Biochemist: Which surface of this bacterial PilZ domain-containing protein does the minibinder cover?

The target: MPQRNDHRHFYRMMVNAEVKLMINDPEAARVLDGVCRDLSASGMAVEVDEPLEMGTLIRVRLESPDASVAPLDATAKVMRCSQENEDCYQLGLAFLELN

The starting binder: QERLRDADVEILSVTPDRLRFRMGGFELEATLESEKSARLTIRAGDRTKTLPIEADEPMNDEERWREFLAENSRLILAVASYAFEQAQ

Computed backbone of the complex, before any changes:
């Protein structure tokens, strides 16, 4: 059976890593802090304390504590947003580009 | 802006159940625990950290491990670096 795609049926690495979400809105550019809960080649699950609209384009950055390691920086789209708890929202982000 | 393409990957061994490799000063080993789950063990000098890996489809295949590295090396390096923030 031929592959459904080039190389995507893989792994989510389960992490608890701080990320910055940079909302690229010319009228209200802002940065939101979040915690990445899992990370894959296709995207990430990120926990934040406020909702974001589905379809919002953001830039997400995972800083490296080791200066010798480049940070992970991606352009992503919000594909889902669900409330997990009081003041806790789970975002599903799909990577459009890894920079 | 820092580059995400700086990771060099050296594969030490690959089997359907296990992948060992080096990158970015880390020695790493992914070991399957089930068809859809694995444990990534990351070593930096004397320190060791582990994290779970989950998959949507069975991943017990050498070719799939090689493709995982080719497509995800930058992601793995970032995760490994962060995992040792608490260990240091």
């Amino acid at each position: 059976m031929p592959q459904r795609n080039d190389h995507r049926h893989f792994y989510r690495m389960m992490v608890n890593a701080e990320v910055k979400l940079m909302i690229n809105d010319p009228e209200a550019a802002r940065v939101l802090d979040g915690v990445c809960r899992d990370l894959s080649a296709s995207g990430m699950a990120v926990e934040v304390d406020e909702p974001l609209e589905m379809g919002t384009l953001i830039r997400v950055r995972l800083e490296s504590p080791d200066a010798s390691v480049a940070p992970l920086d991606a352009t992503a789209k919000v594909m889902r947003c669900s409330q997990e708890n009081e003041d806790c929202y789970q975002l599903g982000l799909a990577f459009l580009e890894l920079n | 802006q820092e580059r995400l393409r700086d990771a060099d990957v050296e594969i030490l061994s690959v089997t359907p159940d296990r992948l060992r490799f080096r990158m970015g000063g880390f020695e790493l080993e992914a070991t399957l625990e089930s068809e859809k789950s694995a444990r990534l063990t990351i070593r930096a000098g004397d320190r060791t950290k582990t994290l779970p890996i989950e998959a949507d489809e069975p991943m017990n295949d050498e070719e799939r491990w090689r493709e995982f590295l080719a497509e995800n090396s930058r992601l793995i390096l970032a995760v490994a670096s962060y995992a040792f923030e608490q260990a240091q």

Structural biologist: It covers the target's stretch from His9 to Glu18, plus patches around Leu39 and Pro65, using an edge strand and a long helix. The structures and binding changes here all come from computation, not from experiment. Each step is compared with the current lead, initially the starting binder.

Biochemist: Say we engineer Q1P+D6G into the binder. Gain, loss, or no real change?

Structural biologist: No real change is predicted. Neither position holds a steady target contact before or after, so the lead stands.

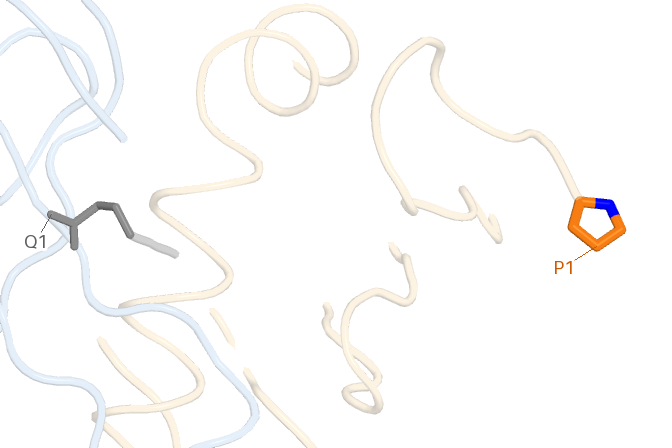
Q1P, with no target residue near enough to draw; close-ups show old side chains in gray, new ones in orange and target residues in blue. These views use one predicted model apiece and draw its polar contacts as dashes; the text goes by what most predictions agree on, which may be fewer bonds.

Biochemist: Can you tell me whether F68S+L77R+Y82L improves or worsens binding?

Structural biologist: Worsens it, by prediction. In the binder's helix, Ser68 gains a backbone hydrogen bond to target His9, but Arg77 abandons target Val69. Leu82 loses the tyrosine's packing against target Ala17, Leu62 and Pro65, and its hydrogen bond to the Glu18 backbone. Lost hydrophobic cover probably dominates.

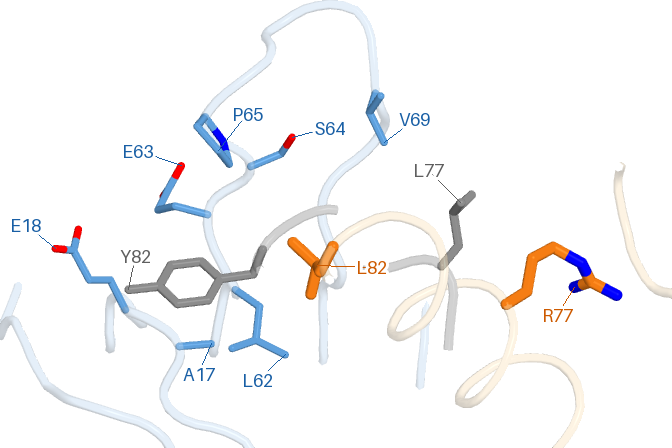
Y82L and L77R near target Ala17, Glu18, Leu62, Pro65 and Val69.

Biochemist: What's the likely effect of Q1R+L4Q?

Structural biologist: Likely no real change. Binder residue 1 stays clear of the target, and residue 4 merely grazes target Ala70 instead of Leu98.

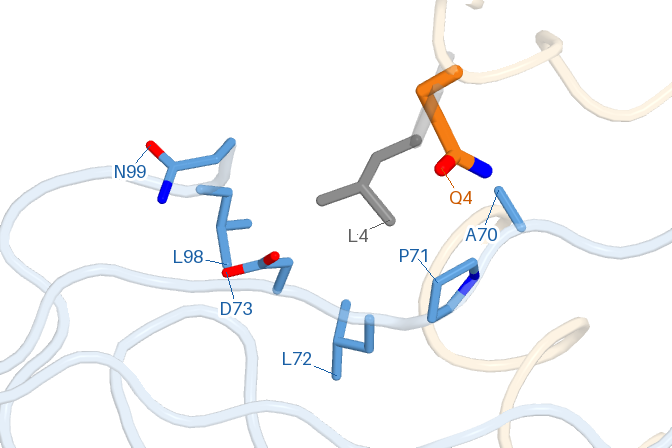
L4Q near target Ala70 and Leu98.

Biochemist: Does the L4Y+E85Y variant bind less well than the current lead?

Structural biologist: No, just as well in the prediction. Binder Tyr4 only brushes target Leu98. Tyr85 keeps the glutamate's contact with target Pro65 and adds Asp66, without evident benefit.

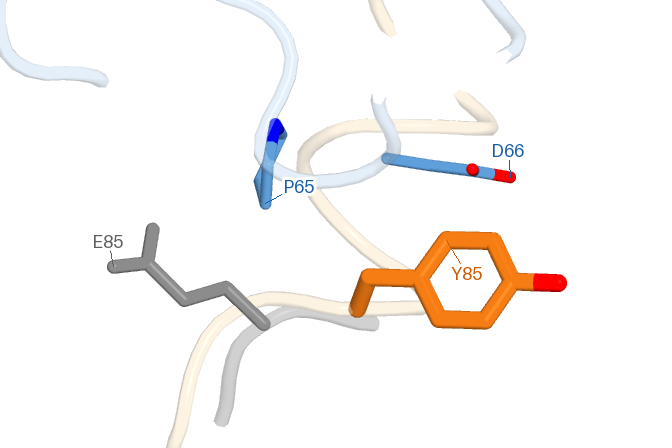
E85Y beside target Pro65 and Asp66.

Biochemist: Suppose we put in P52W+W65L. Gain or loss?

Structural biologist: A large predicted loss, with no reliable placement of the binder. Its Pro52 normally rests on target Met14 and pairs with that backbone, while its Trp65 skims target Tyr11. Tryptophan might disrupt the strand pairing, or leucine might underfill the binder's core.

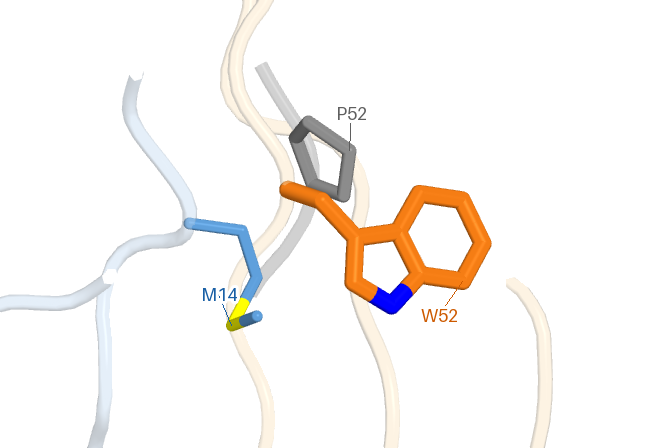
P52W beside target Met14.

Biochemist: Does R64Q+F68L improve or worsen binding?

Structural biologist: It is predicted to worsen it. Binder Gln64 gains a hydrogen bond to target His9, and Leu68 still meets target Tyr11, but binder Asp56 loses its salt bridge to target Arg12. Leucine may also fit Tyr11 less well than an aromatic ring does.

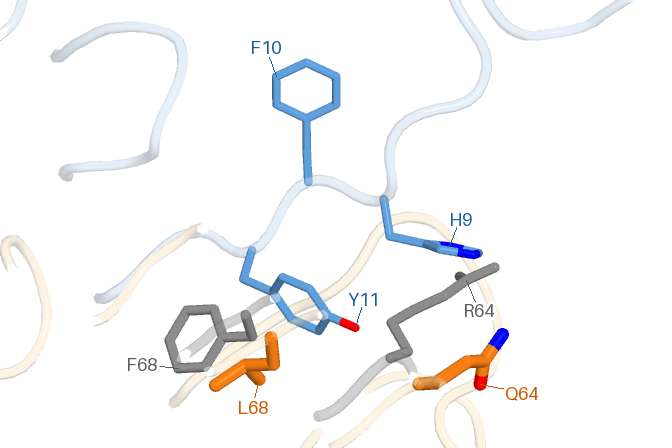
R64Q and F68L near target His9, Phe10 and Tyr11.

Biochemist: What would you expect from E67K+R74E?

Structural biologist: Likely a loss. These charge reversals in the helix remove faint contacts, binder Glu67's with target Asp6 and His7, and Arg74's with target Leu98 and Asn99. Such small changes don't readily explain it.

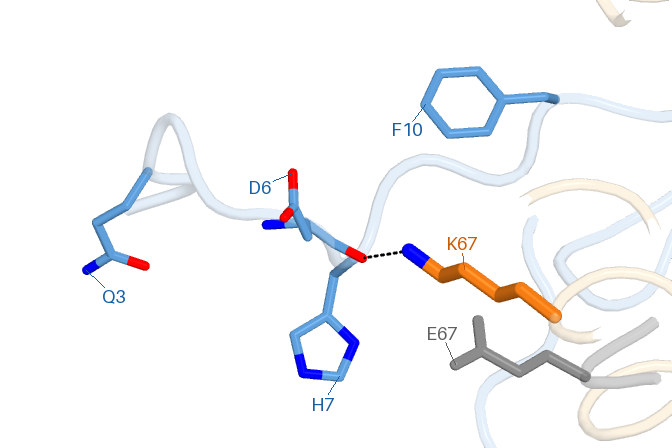
E67K near target Asp6, His7 and Phe10.

Biochemist: Does L4Y+D6N bind less well than the current lead?

Structural biologist: No, about equally in the model, so the lead stays. Neither new loop residue engages the target. Binder Glu71 loses its hydrogen bond to target His7, as in other neutral steps, so that bond seems dispensable.

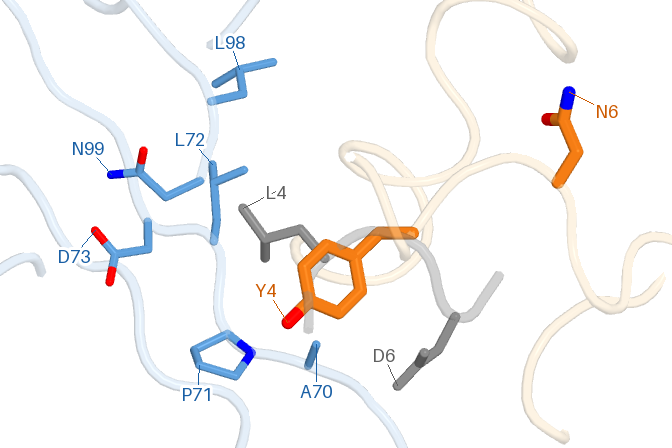
L4Y and D6N, with target Ala70 and Leu98 among the residues shown.

Biochemist: Say we introduce V9T+G24R. Gain, loss, or neither?

Structural biologist: A predicted gain, and both mutations enter the lead. Binder position 9 stays off the target, but Arg24 reaches from a loop to hydrogen-bond with the backbone of target Ser68, where glycine made no contact. That reach plausibly helps, though it isn't tested alone.

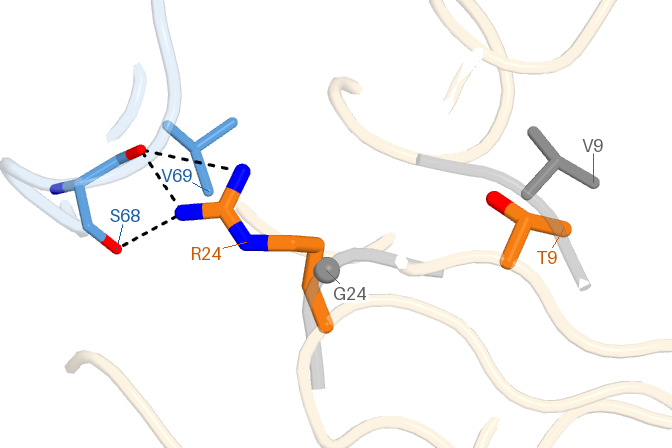
G24R and V9T, with target Ser68 and Val69.

Biochemist: Can you tell whether N72Q+S81A helps or hurts?

Structural biologist: It helps in the model, and both are kept. Binder Asn72 only skims the target, whereas the longer Gln72 hydrogen-bonds to the backbones of target Tyr11 and Ala41 and nestles against Ser40 and Ala41. Ala81 retains serine's contact with target Val69 and generally suits a helix better. Either may contribute.

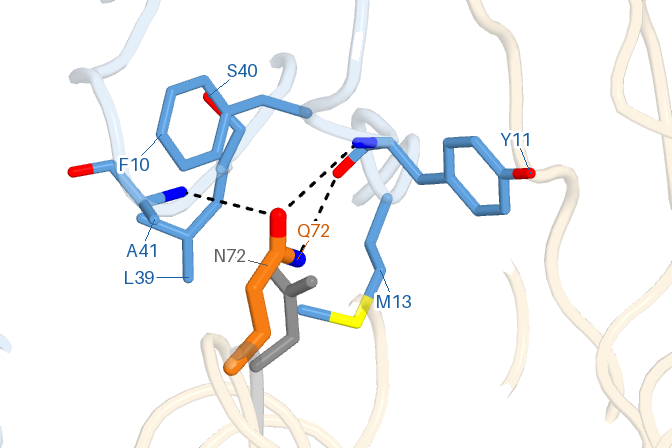
N72Q among target Tyr11, Ser40 and Ala41.

Biochemist: What's the likely effect of F68L+L75M?

Structural biologist: Likely a large loss. Binder Leu68 keeps target Tyr11 but loses Met13. Met75 trades target Ser40 for Phe95 and Leu98, and binder Gln72 loses its bond to target Ala41. Touching more residues needn't mean fitting better.

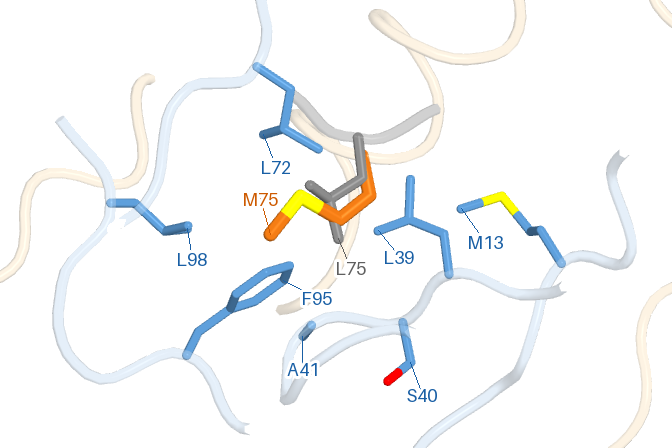
L75M among target Leu39, Ala41, Leu72, Phe95 and Leu98.

Biochemist: Does E27S+L75A bind less well than the current lead?

Structural biologist: Yes, far less well by prediction. Binder Leu75 sits against target Leu39, Ser40, Ala41 and Leu72; alanine reaches only Leu39. Binder position 27 makes no contact either way, so a vacated pocket is the likelier cause.

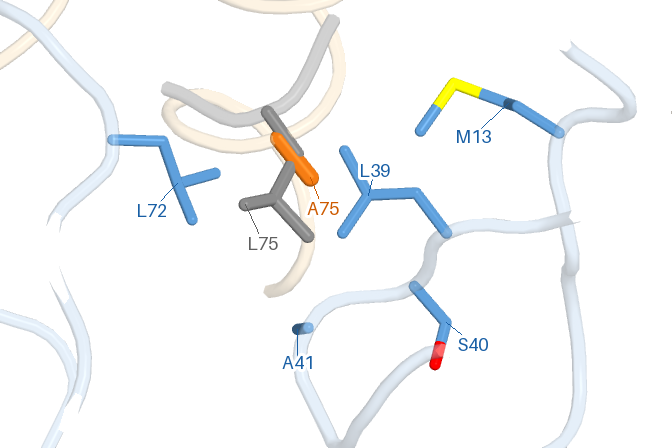
L75A facing target Leu39, Ser40, Ala41 and Leu72.

Biochemist: Say we make P52S+E67L+F68V. Gain or loss?

Structural biologist: A predicted loss. Binder Ser52 preserves the pairing with target Met14, and Leu67 gives up only a faint contact. Val68, though, loses target Met13, and binder Gln72 slips off target Ser40 and loses its Ala41 bond. Every variant lacking Phe68 fares worse, although always with other mutations present.

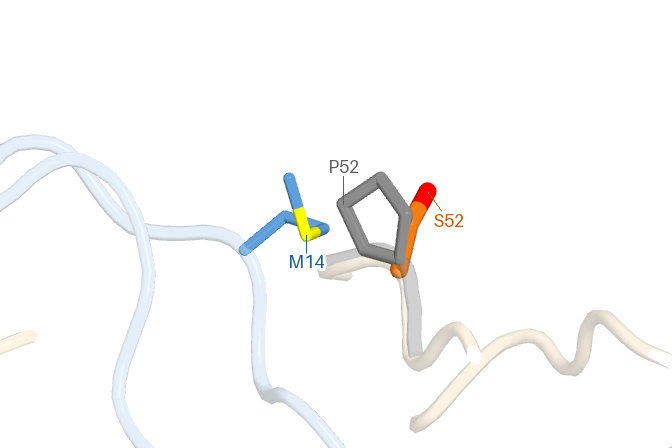
P52S beside target Met14.

Biochemist: Does Q72I+L77W improve or worsen binding?

Structural biologist: It greatly worsens predicted binding, leaving no trustworthy arrangement of the complex. Isoleucine's side chain cannot make binder Gln72's hydrogen bonds, and tryptophan may be too bulky where binder Leu77 meets target Val69.

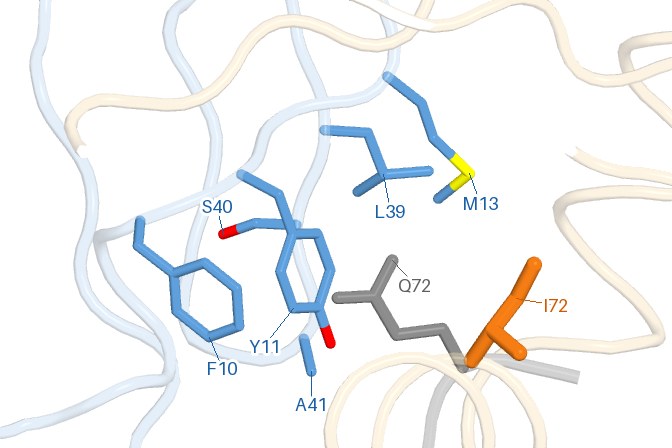
Q72I near target Tyr11, Ser40 and Ala41.

Biochemist: What should we expect of L51V+A83V?

Structural biologist: Likely a gain, and both join the lead. Binder Val51 lies against target Met13 as leucine did, and position 83 stays off the target. The contacts offer no explanation, though valine's preference for strands might help at 51.

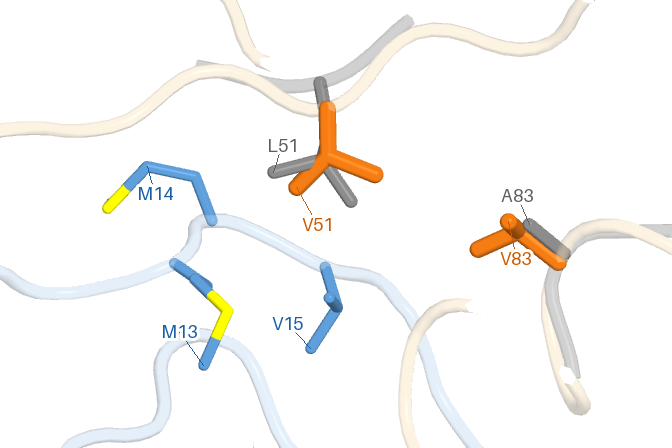
L51V and A83V, with target Met13, Met14 and Val15.

Biochemist: Does Q72R+L75N bind less well than the current lead?

Structural biologist: Yes, much less well in the model. Binder Arg72 loses both of glutamine's backbone bonds. Asn75 hydrogen-bonds to the backbone of target Ser40 but loses Ala41 and Leu72, probably a poor exchange in a largely nonpolar pocket.

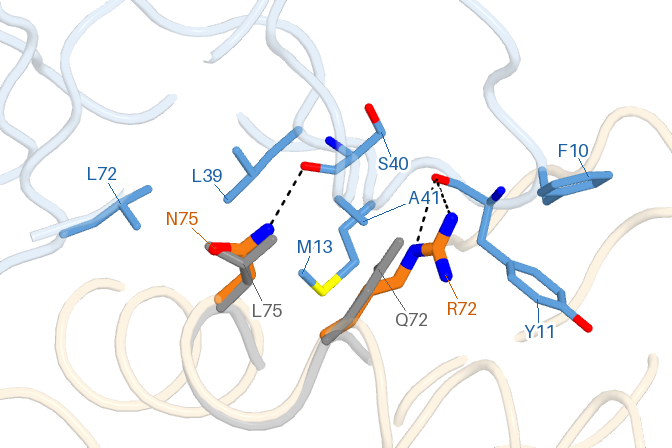
L75N and Q72R near target Tyr11, Leu39, Ser40, Ala41 and Leu72.

Biochemist: Suppose we engineer in V51E+M59I. Gain, loss, or neither?

Structural biologist: A large predicted loss. Binder Glu51 leaves target Met13, which probably disfavors a charged neighbor. Ile59 still touches target Tyr11, as methionine did, but binder Ile53 and Trp65 no longer do.

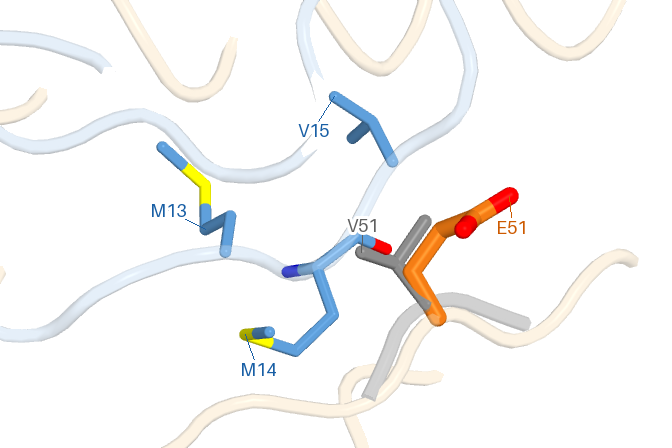
V51E near target Met13, Met14 and Val15.

Biochemist: Can you tell me whether G25K+A55S+A70R improves or worsens binding?

Structural biologist: Improves it, by prediction, and all three carry forward. Binder Lys25 forms a salt bridge with target Asp66 where glycine offered nothing. Ser55 keeps alanine's contact with target Tyr11, and position 70 remains out of contact. The charge pair is a plausible but unisolated cause.

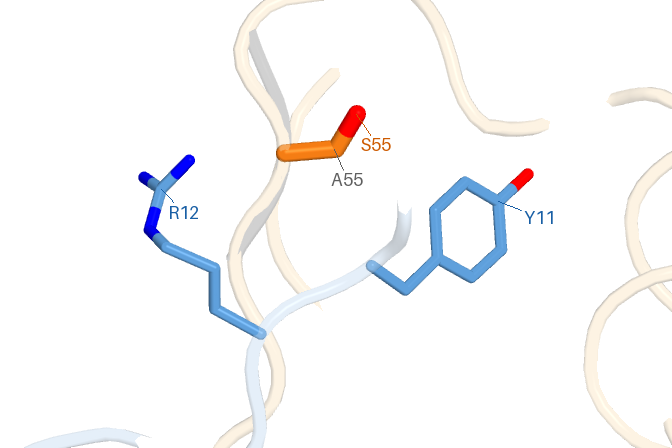
A55S beside target Tyr11 and Arg12.

Biochemist: What's the likely effect of V51Y+D56W?

Structural biologist: Likely a large loss. Binder Trp56 leans on target Arg8, giving up aspartate's salt bridge with Arg12. Tyr51 still touches target Met13, but binder Pro52 loses its backbone pairing with Met14, suggesting that the added bulk pries the strands apart.

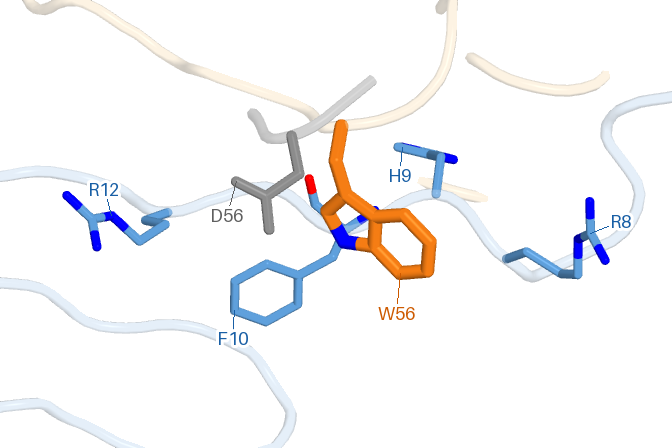
D56W near target Arg8 and Arg12.

Biochemist: Which design comes out best overall?

Structural biologist: The one combining V9T+G24R, N72Q+S81A, L51V+A83V and G25K+A55S+A70R. It is predicted to bind far better than the start, with a confidently modelled interface.

Its sequence: QERLRDADTEILSVTPDRLRFRMRKFELEATLESEKSARLTIRAGDRTKTVPIESDEPMNDEERWREFLREQSRLILAVAAYVFEQAQ

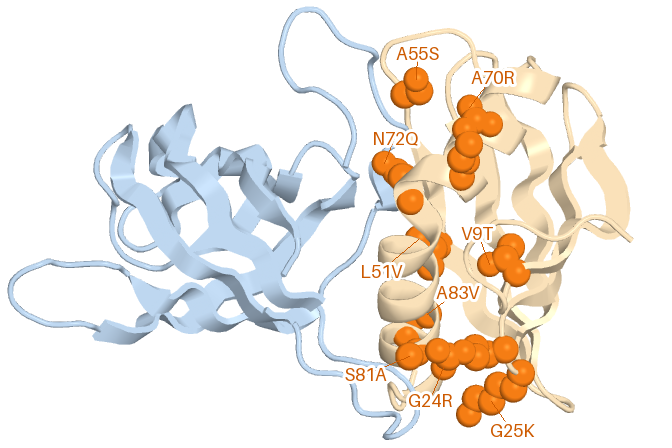
The final complex, with the target pale blue, the binder pale orange and side chains that differ from the start as orange spheres.

Biochemist: So what does this target want from a binder?

Structural biologist: The predictions favor an edge strand paired with target Arg12 and Met14, with a compact hydrophobic residue at binder position 51 against target Met13 and an aspartate at 56 for Arg12. Along the binder's helix, they favor Phe68 over target Tyr11 and Met13, Gln72 bonding to the target backbone, and Leu75 in the pocket by target Leu39. Binder Leu77 and Tyr82 cover target Val69 and Leu62, while Arg24 and Lys25 reach the loop carrying target Ser68 and Asp66.

They argue against bulk or charge at binder position 51, smaller side chains at 68, and replacing Gln72 or Leu75 with the residues tried, while the binder's N-terminal loop looks tolerant. Because the mutations always come in groups, each single-position preference remains an inference.